Target, a DUF1684 domain-containing protein from a Chloroflexota bacterium: MLSPRWFTYEPRFRFTSTIEPDLAQLALGSTRERERSAERLGWFDLVIGGVDCRLAVTRLLEPGVPKDSLQIFFRDLTTGEETYGLGRYLDLEEAGEGSYVVDFNRAYNPACAYSPHYNCPVPPAENRLEVAVTAGEMTPR

Starting design, a 66-residue minibinder: MEELVLKELKKSKKNLSEKAIKEIIKFAMTVLLDVEPEYQEEAVKIAVELGIARVEHWEKQEKEEQ

Backbone model:
Amino acid sequence: MLSPRWFTYEPRFRFTSTIEPDLAQLALGSTRERERSAERLGWFDLVIGGVDCRLAVTRLLEPGVPKDSLQIFFRDLTTGEETYGLGRYLDLEEAGEGSYVVDFNRAYNPACAYSPHYNCPVPPAENRLEVAVTAGEMTPR
Amino acid sequence: MEELVLKELKKSKKNLSEKAIKEIIKFAMTVLLDVEPEYQEEAVKIAVELGIARVEHWEKQEKEEQ
Repeated sequence: MLSPRWFTYEPRFRFTSTIEPDLAQLALGSTRERERSAERLGWFDLVIGGVDCRLAVTRLLEPGVPKDSLQIFFRDLTTGEETYGLGRYLDLEEAGEGSYVVDFNRAYNPACAYSPHYNCPVPPAENRLEVAVTAGEMTPR
Repeated sequence: MEELVLKELKKSKKNLSEKAIKEIIKFAMTVLLDVEPEYQEEAVKIAVELGIARVEHWEKQEKEEQ
């Protein structure tokens, strides 16, 4: 197995935010060219590296996925350069009172970066950030 | 499938917190949803190895941040 590696921790890539509600059904692409069923709960509006960014918050709607498992599937200006070419994932942690910790230092590669045997969601087009998120997991070596 | 993940975690002999174990299981179960039966053993091993590596890295970062 290739070895995971990470950017140095960067406090500026850690946020706390609420979700702006905007419920919709999504059909995410995947590495096996099959749609993955998902639900968009809404958006985080964040200022990342001085850039106004909007990120869809997603829940996968497949058997075996915990109902409280909220994720961000995203790409940024590092994608395919310092970081894995499909994009990266974030699992959200509640911060209380409807707020969530959005910490890109905990961004991780899809399992597809390590093996062809997985079927990995492709980030939705709206989650392509116009900033370099130099935090979290890098392309494995 | 969960039983296979737990067995693989036990083989690692890592001293993991209850929270870390839960995070690894959640990750593993999510990525194993669409793995063909003939590749499940390899996929479980890789998923557990990745989960452990991430949790250990995150815990190390958290300690250093404090």

The binder met the target mainly through its second and third helices and the loop between them. Much of the site was aromatic: target W6, Y9, Y108, H117 and Y118 lay in loops, and Y114 in a helix. Target R32, R34 and R106 offered positive charge to the binder's acidic side chains. All structures here were predicted, and every outcome was computed from their interfaces rather than measured.

## Variant 1: T30L

Binder T30, in helix 2, only grazed target L60. T30L made no appreciable difference in silico. The leucine reached target D91, but a hydrocarbon probably gained little from lying against a carboxylate. The starting design remained the baseline, the best design so far.

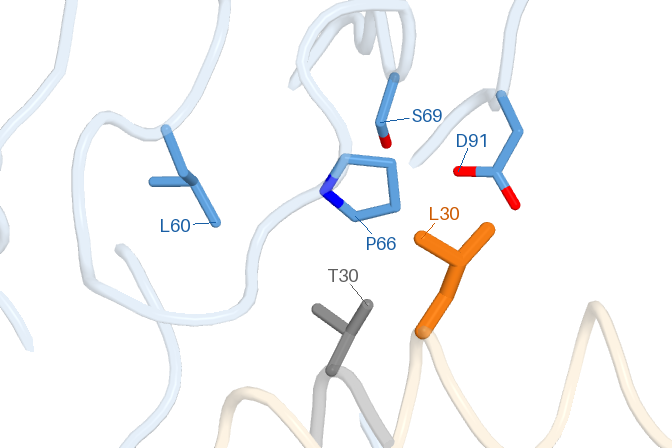
T30L near target L60, P66, S69 and D91, with the old side chain gray, the new one orange and target residues blue. The close-ups each come from a single predicted structure, whose polar contacts are dashed; the text counts only contacts that most of the models share.

## Variant 2: L33I and Y39L

Binder L33, in helix 2, rested on target G64, and Y39, in the loop, on target H117. The pair was expected to be neutral and was not kept. I33 moved to target E62, while L39 stayed on H117, suggesting that this contact did not require an aromatic ring.

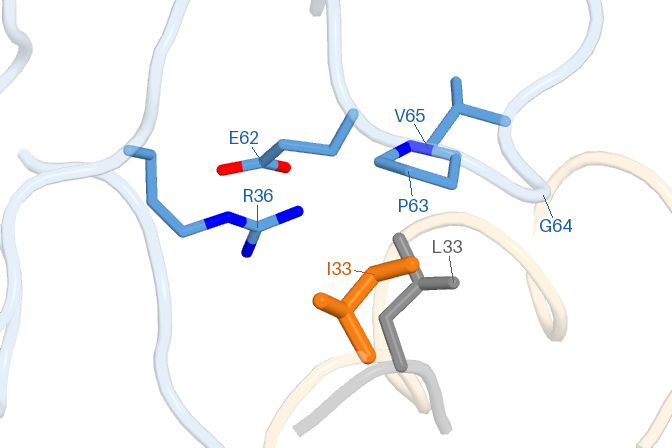
L33I beside target R36, E62, P63, G64 and V65.

## Variant 3: D34E and E42D

Binder D34, at the end of helix 2, formed a salt bridge with target R34 and hydrogen bonds with R32 and N119. Binder E42, in helix 3, hydrogen-bonded to target H117.

Together the substitutions underperformed in silico and were dropped. E34 merely brushed target R36 and N119, and D42 had no steady partner. Both kept their charge, so side-chain reach probably mattered, although either could have caused the loss.

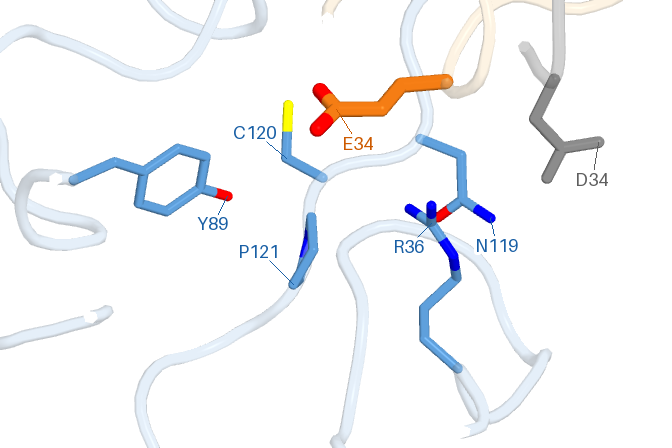
D34E near target R36, Y89, N119, C120 and P121, with the old binder laid onto the new pose.

## Variant 4: I46H and E65Q

In helix 3, binder I46 packed against target Y118, and E65 both touched and hydrogen-bonded to target Y9.

This variant outperformed the starting design in silico and became the baseline. H46 lay against target Y114 and hydrogen-bonded to Y118, while Q65 stayed on Y9 without the hydrogen bond. Histidine combines a flat ring with polar nitrogens, which may suit neighboring tyrosines. Contacts also changed along helix 2, however, and neither substitution could be credited separately.

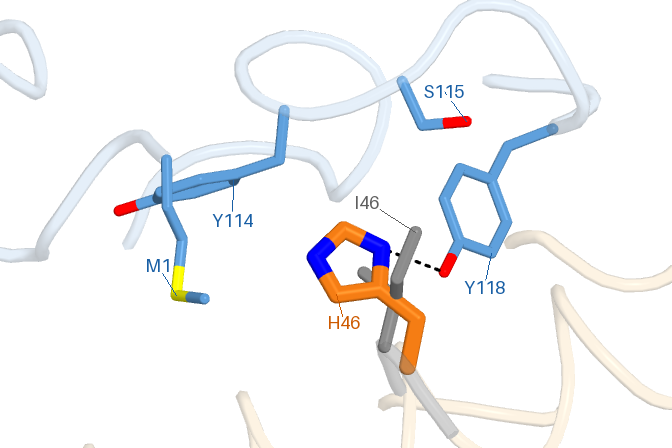
I46H among target M1, Y114, S115 and Y118.

## Variant 5: E23K

Binder E23, in helix 2, formed a salt bridge with target R106. Reversing its charge left the computed outcome about level, and the baseline stood. K23 paired with target E93 but remained close to the positive R106. With both charges nearby on the target, the new attraction may have offset the cost.

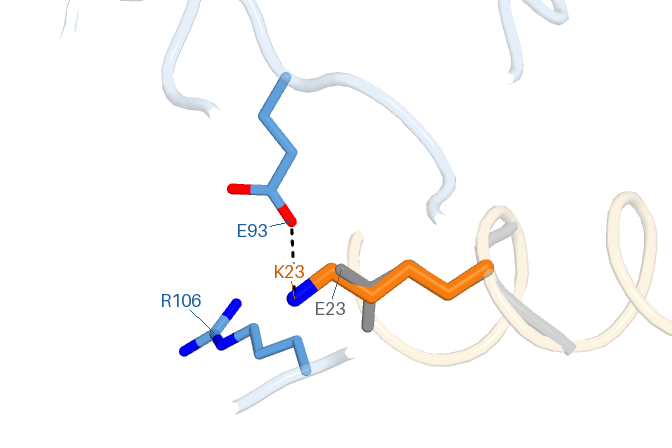
E23K with target E93 and R106.

## Variant 6: R54L

In the baseline, binder R54 in helix 3 lay against target Y108. R54L was expected to help, and it joined I46H and E65Q in a new baseline.

Leucine kept the Y108 contact, and the pose shifted. Binder L33 now touched target V65, and binder D34 gained a salt bridge with target R36 and packing against Y118, while binder K19 and K26 lost contacts. A compact nonpolar side chain plausibly covered the tyrosine without the cost of shielding a charge from water, though the repositioning may also have contributed.

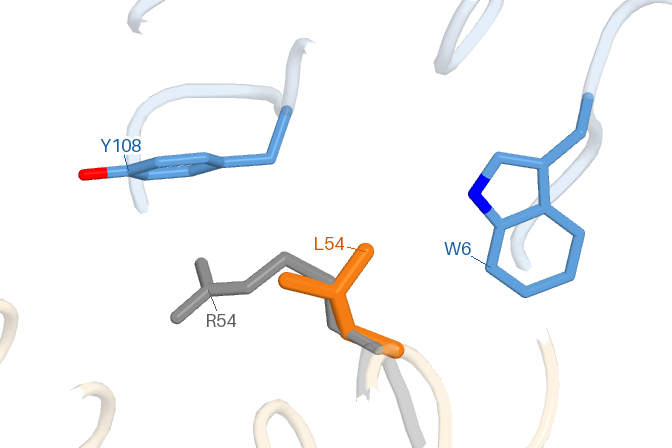
R54L next to target W6 and Y108.

## Variant 7: W58F and E64I

Binder W58, in helix 3, packed against target R106, whereas E64 had no stable target contact. The double substitution was expected to hurt and was set aside. F58 still touched R106, and I64 still had no partner. The smaller ring may have covered the arginine less well, but a cost from placing isoleucine away from the interface could not be excluded.

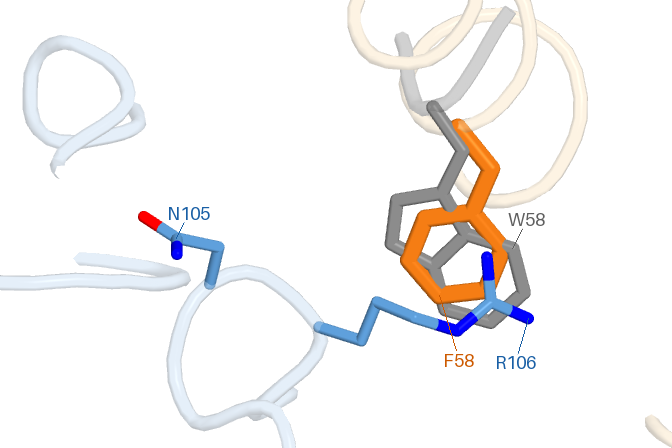
W58F beside target N105 and R106.

## Variant 8: D34L

Binder D34 now paired with target R36, packed on Y118 and shared a backbone hydrogen bond with N119. In silico, D34L underperformed, so aspartate stayed. Leucine preserved the backbone bond and touched target C120 and P121, but gave up the R36 and Y118 contacts. Together with the earlier glutamate variant, this suggested that a short acidic side chain best suited this arginine-rich edge.

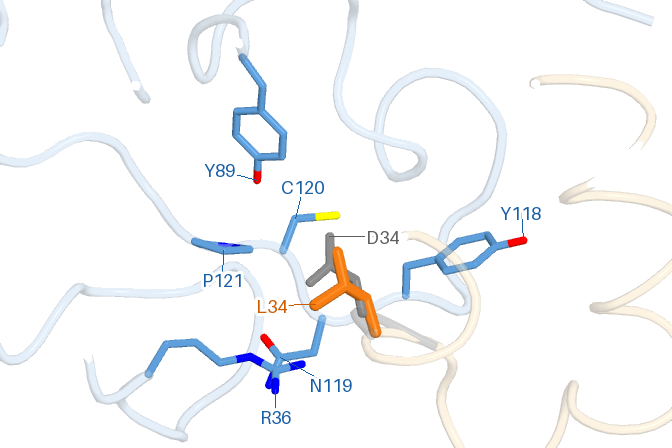
D34L among target R36, Y89, Y118, N119, C120 and P121.

## Variant 9: F27R

Binder F27, in helix 2, rested against target Y108. F27R was expected to hurt badly and was rejected. Arginine made a salt bridge with target D91 and a hydrogen bond to Y108, but the pose moved, breaking the salt bridges from binder E23 to target R106 and from binder D34 to target R36. The new polar contacts apparently could not replace nonpolar packing on the tyrosine.

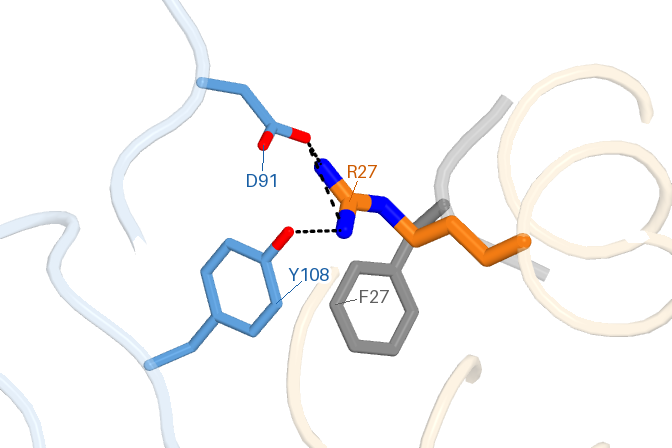
F27R with target D91 and Y108.

## Variant 10: W58F and Q61I

In helix 3, binder W58 lay on target R106 and Q61 on target Y9. This combination underperformed the baseline in silico and was not adopted. F58 retained R106, and I61 touched target N105 and R106 as well as Y9. Elsewhere, binder E23 and E38 lost their salt bridges. Isoleucine may have covered polar groups without satisfying them, but the smaller ring at 58 was also a possible cause.

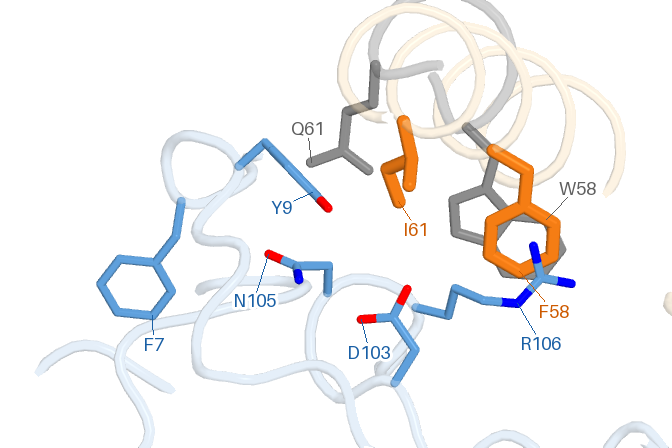
Q61I and W58F near target F7, Y9, D103, N105 and R106.

## Variant 11: L33I and Q61I

Binder L33 touched target V65, and binder Q61, at the other end of the interface, touched target Y9. The pair was expected to hurt, leaving the baseline in place. I33 kept V65, while I61 again spread onto target N105 and R106, and binder E38 again lost its salt bridge with target R32. The recurrence cast suspicion on Q61I without isolating it.

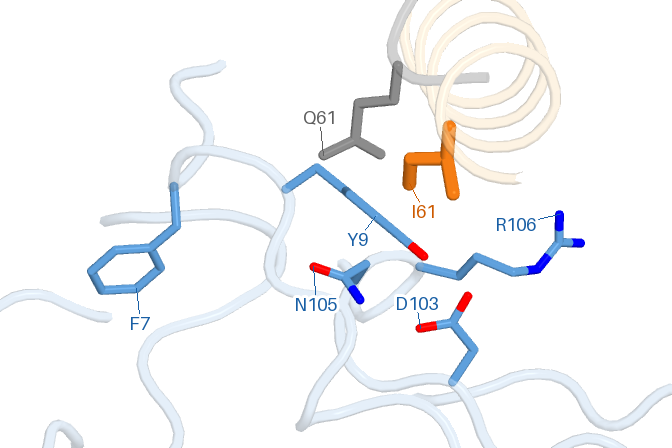
Q61I against target F7, Y9, D103, N105 and R106.

## Variant 12: L50I and H57Q

Along helix 3, binder L50 packed against target A111 and Y114, and H57 against target W6. The variant underperformed in silico and was discarded. I50 kept Y114 but lost A111, Q57 remained on W6, and the pose shifted. Isoleucine branches closer to the backbone and may have fitted less well than leucine, or the loss of a ring beside W6 may have mattered.

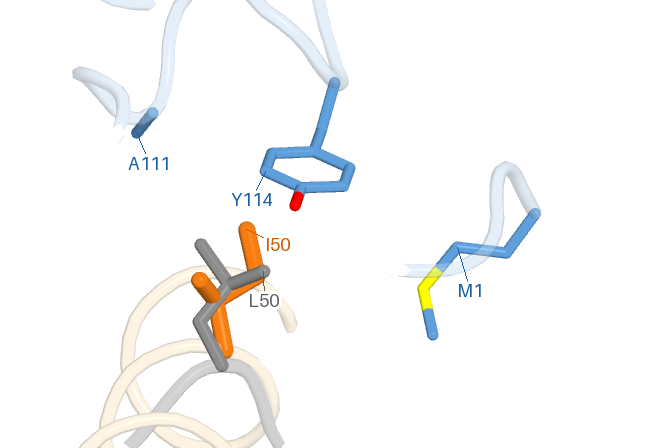
L50I beside target M1, A111 and Y114.

## Variant 13: V31Y and W58Q

Binder V31, in helix 2, touched target Y118, and binder W58 covered target R106. Changing both was expected to hurt severely, and neither was retained. Y31 reached target Y108, P110 and A111 and hydrogen-bonded to the backbone of N109, while Q58 hydrogen-bonded to R106. Yet both position 31 and binder D34 lost contact with target Y118. Excess bulk at 31, the missing ring at 58, or both may have outweighed the added contacts.

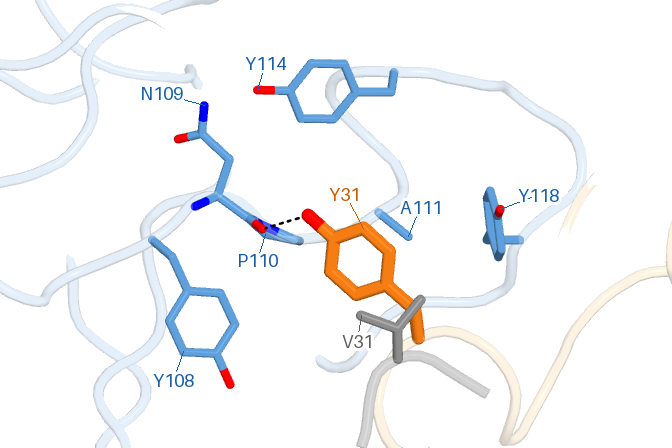
V31Y among target Y108, N109, P110, A111, Y114 and Y118.

## Variant 14: E23T and W58E

Binder E23 and W58 both engaged target R106, through a salt bridge and packing respectively. Their joint replacement underperformed in silico, so both were preserved. T23 had no lasting contact, and E58 took over the salt bridge. Binder L50 also lost target A111, and L54 lost Y108. Tryptophan may have supported packing along helix 3 in a way that a charge could not, although E23T clouded that reading.

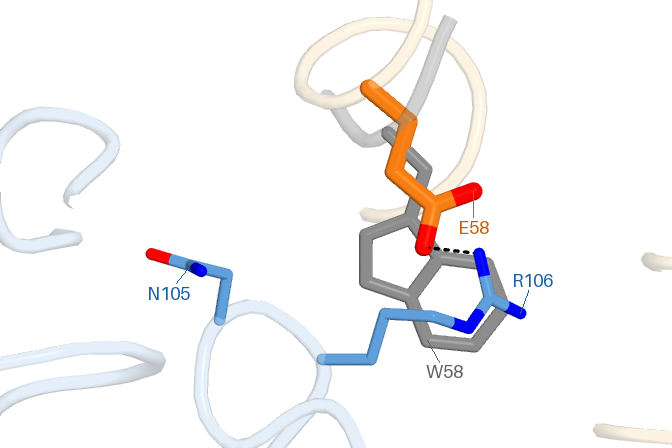
W58E next to target N105 and R106.

## Variant 15: Y39N

Binder Y39, in the loop, packed against target H117 and Y118. Y39N was expected neither to help nor to hurt, and it was not carried forward. Asparagine kept only H117, and the pose shifted, separating binder D34 from target R36 and Y118. The contacts did not explain why this cost so little, but position 39 again appeared tolerant.

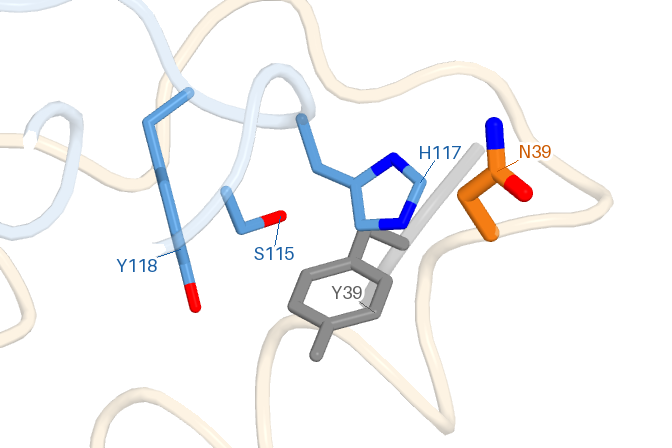
Y39N near target S115, H117 and Y118.

## Variant 16: L33I

Binder L33, which rested on target V65, was now replaced on its own. L33I matched the baseline in silico without displacing it. Isoleucine held the same contact, so either branching pattern seemed acceptable. This made Q61I the likelier source of the loss in variant 11.

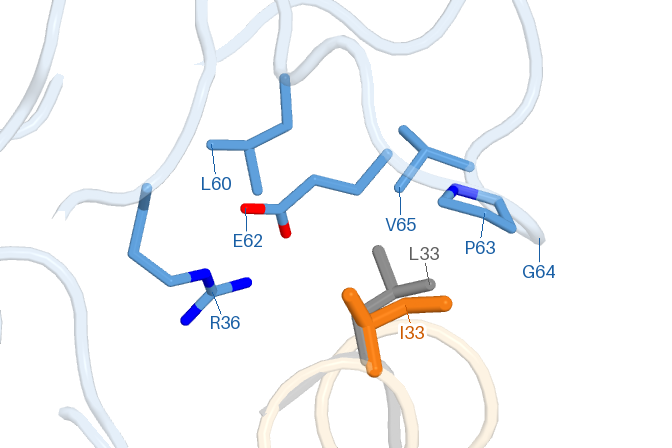
L33I with target R36, L60, E62, P63, G64 and V65.

## Variant 17: F27L and L33Q

In helix 2, binder F27 packed on target Y108 and L33 on target V65. The computed outcome was essentially unchanged, and the baseline was kept. L27 and Q33 each retained the original partner. Unless opposing effects cancelled, position 27 needed nonpolar character more than a ring, and position 33 could accept a polar side chain.

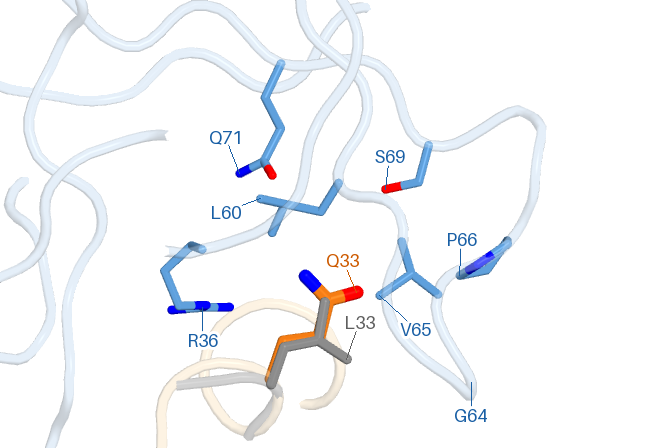
L33Q near target R36, L60, G64, V65, P66, S69 and Q71.

The best design overall was variant 6, carrying I46H, R54L and E65Q: MEELVLKELKKSKKNLSEKAIKEIIKFAMTVLLDVEPEYQEEAVKHAVELGIALVEHWEKQEKEQQ

It far outperformed the starting design in silico, and its interface was predicted with confidence.

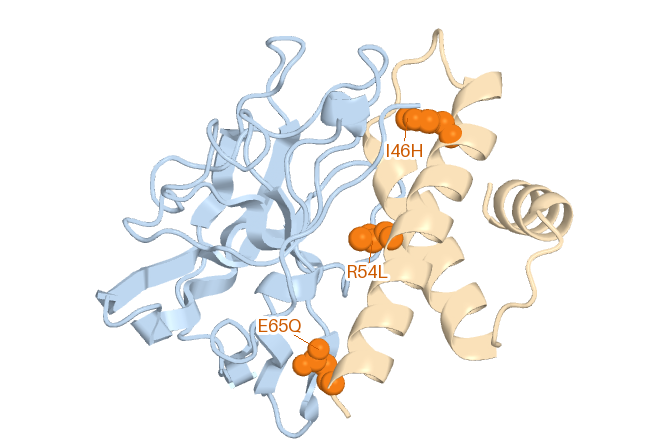
The final complex, with the target pale blue, the binder pale orange and side chains that differ from the start as orange spheres.

For this target, the predictions favored nonpolar cover over its tyrosines, flanked by acidic residues facing its arginines. Target Y108 was best served by phenylalanine or leucine at binder position 27 and leucine at 54, with arginine less favorable at both. The best design placed a small valine at 31 and histidine at 46 against target Y118, and leucine at 50 against A111 and Y114. Aspartate was preferred at binder 34, near target R36 and N119, while binder E36 and E38 paired with target R32.

Farther along helix 3, the predictions favored keeping binder H57 on target W6, W58 on R106, and glutamines at 61 and 65 on Y9, though these preferences came from paired substitutions. Binder positions 23, 30, 33 and 39 tolerated change without gain. The predictions argued against arginine at 27 and leucine at 34 and, less certainly, against bulk at 31, isoleucine at 61 and anything smaller than tryptophan at 58.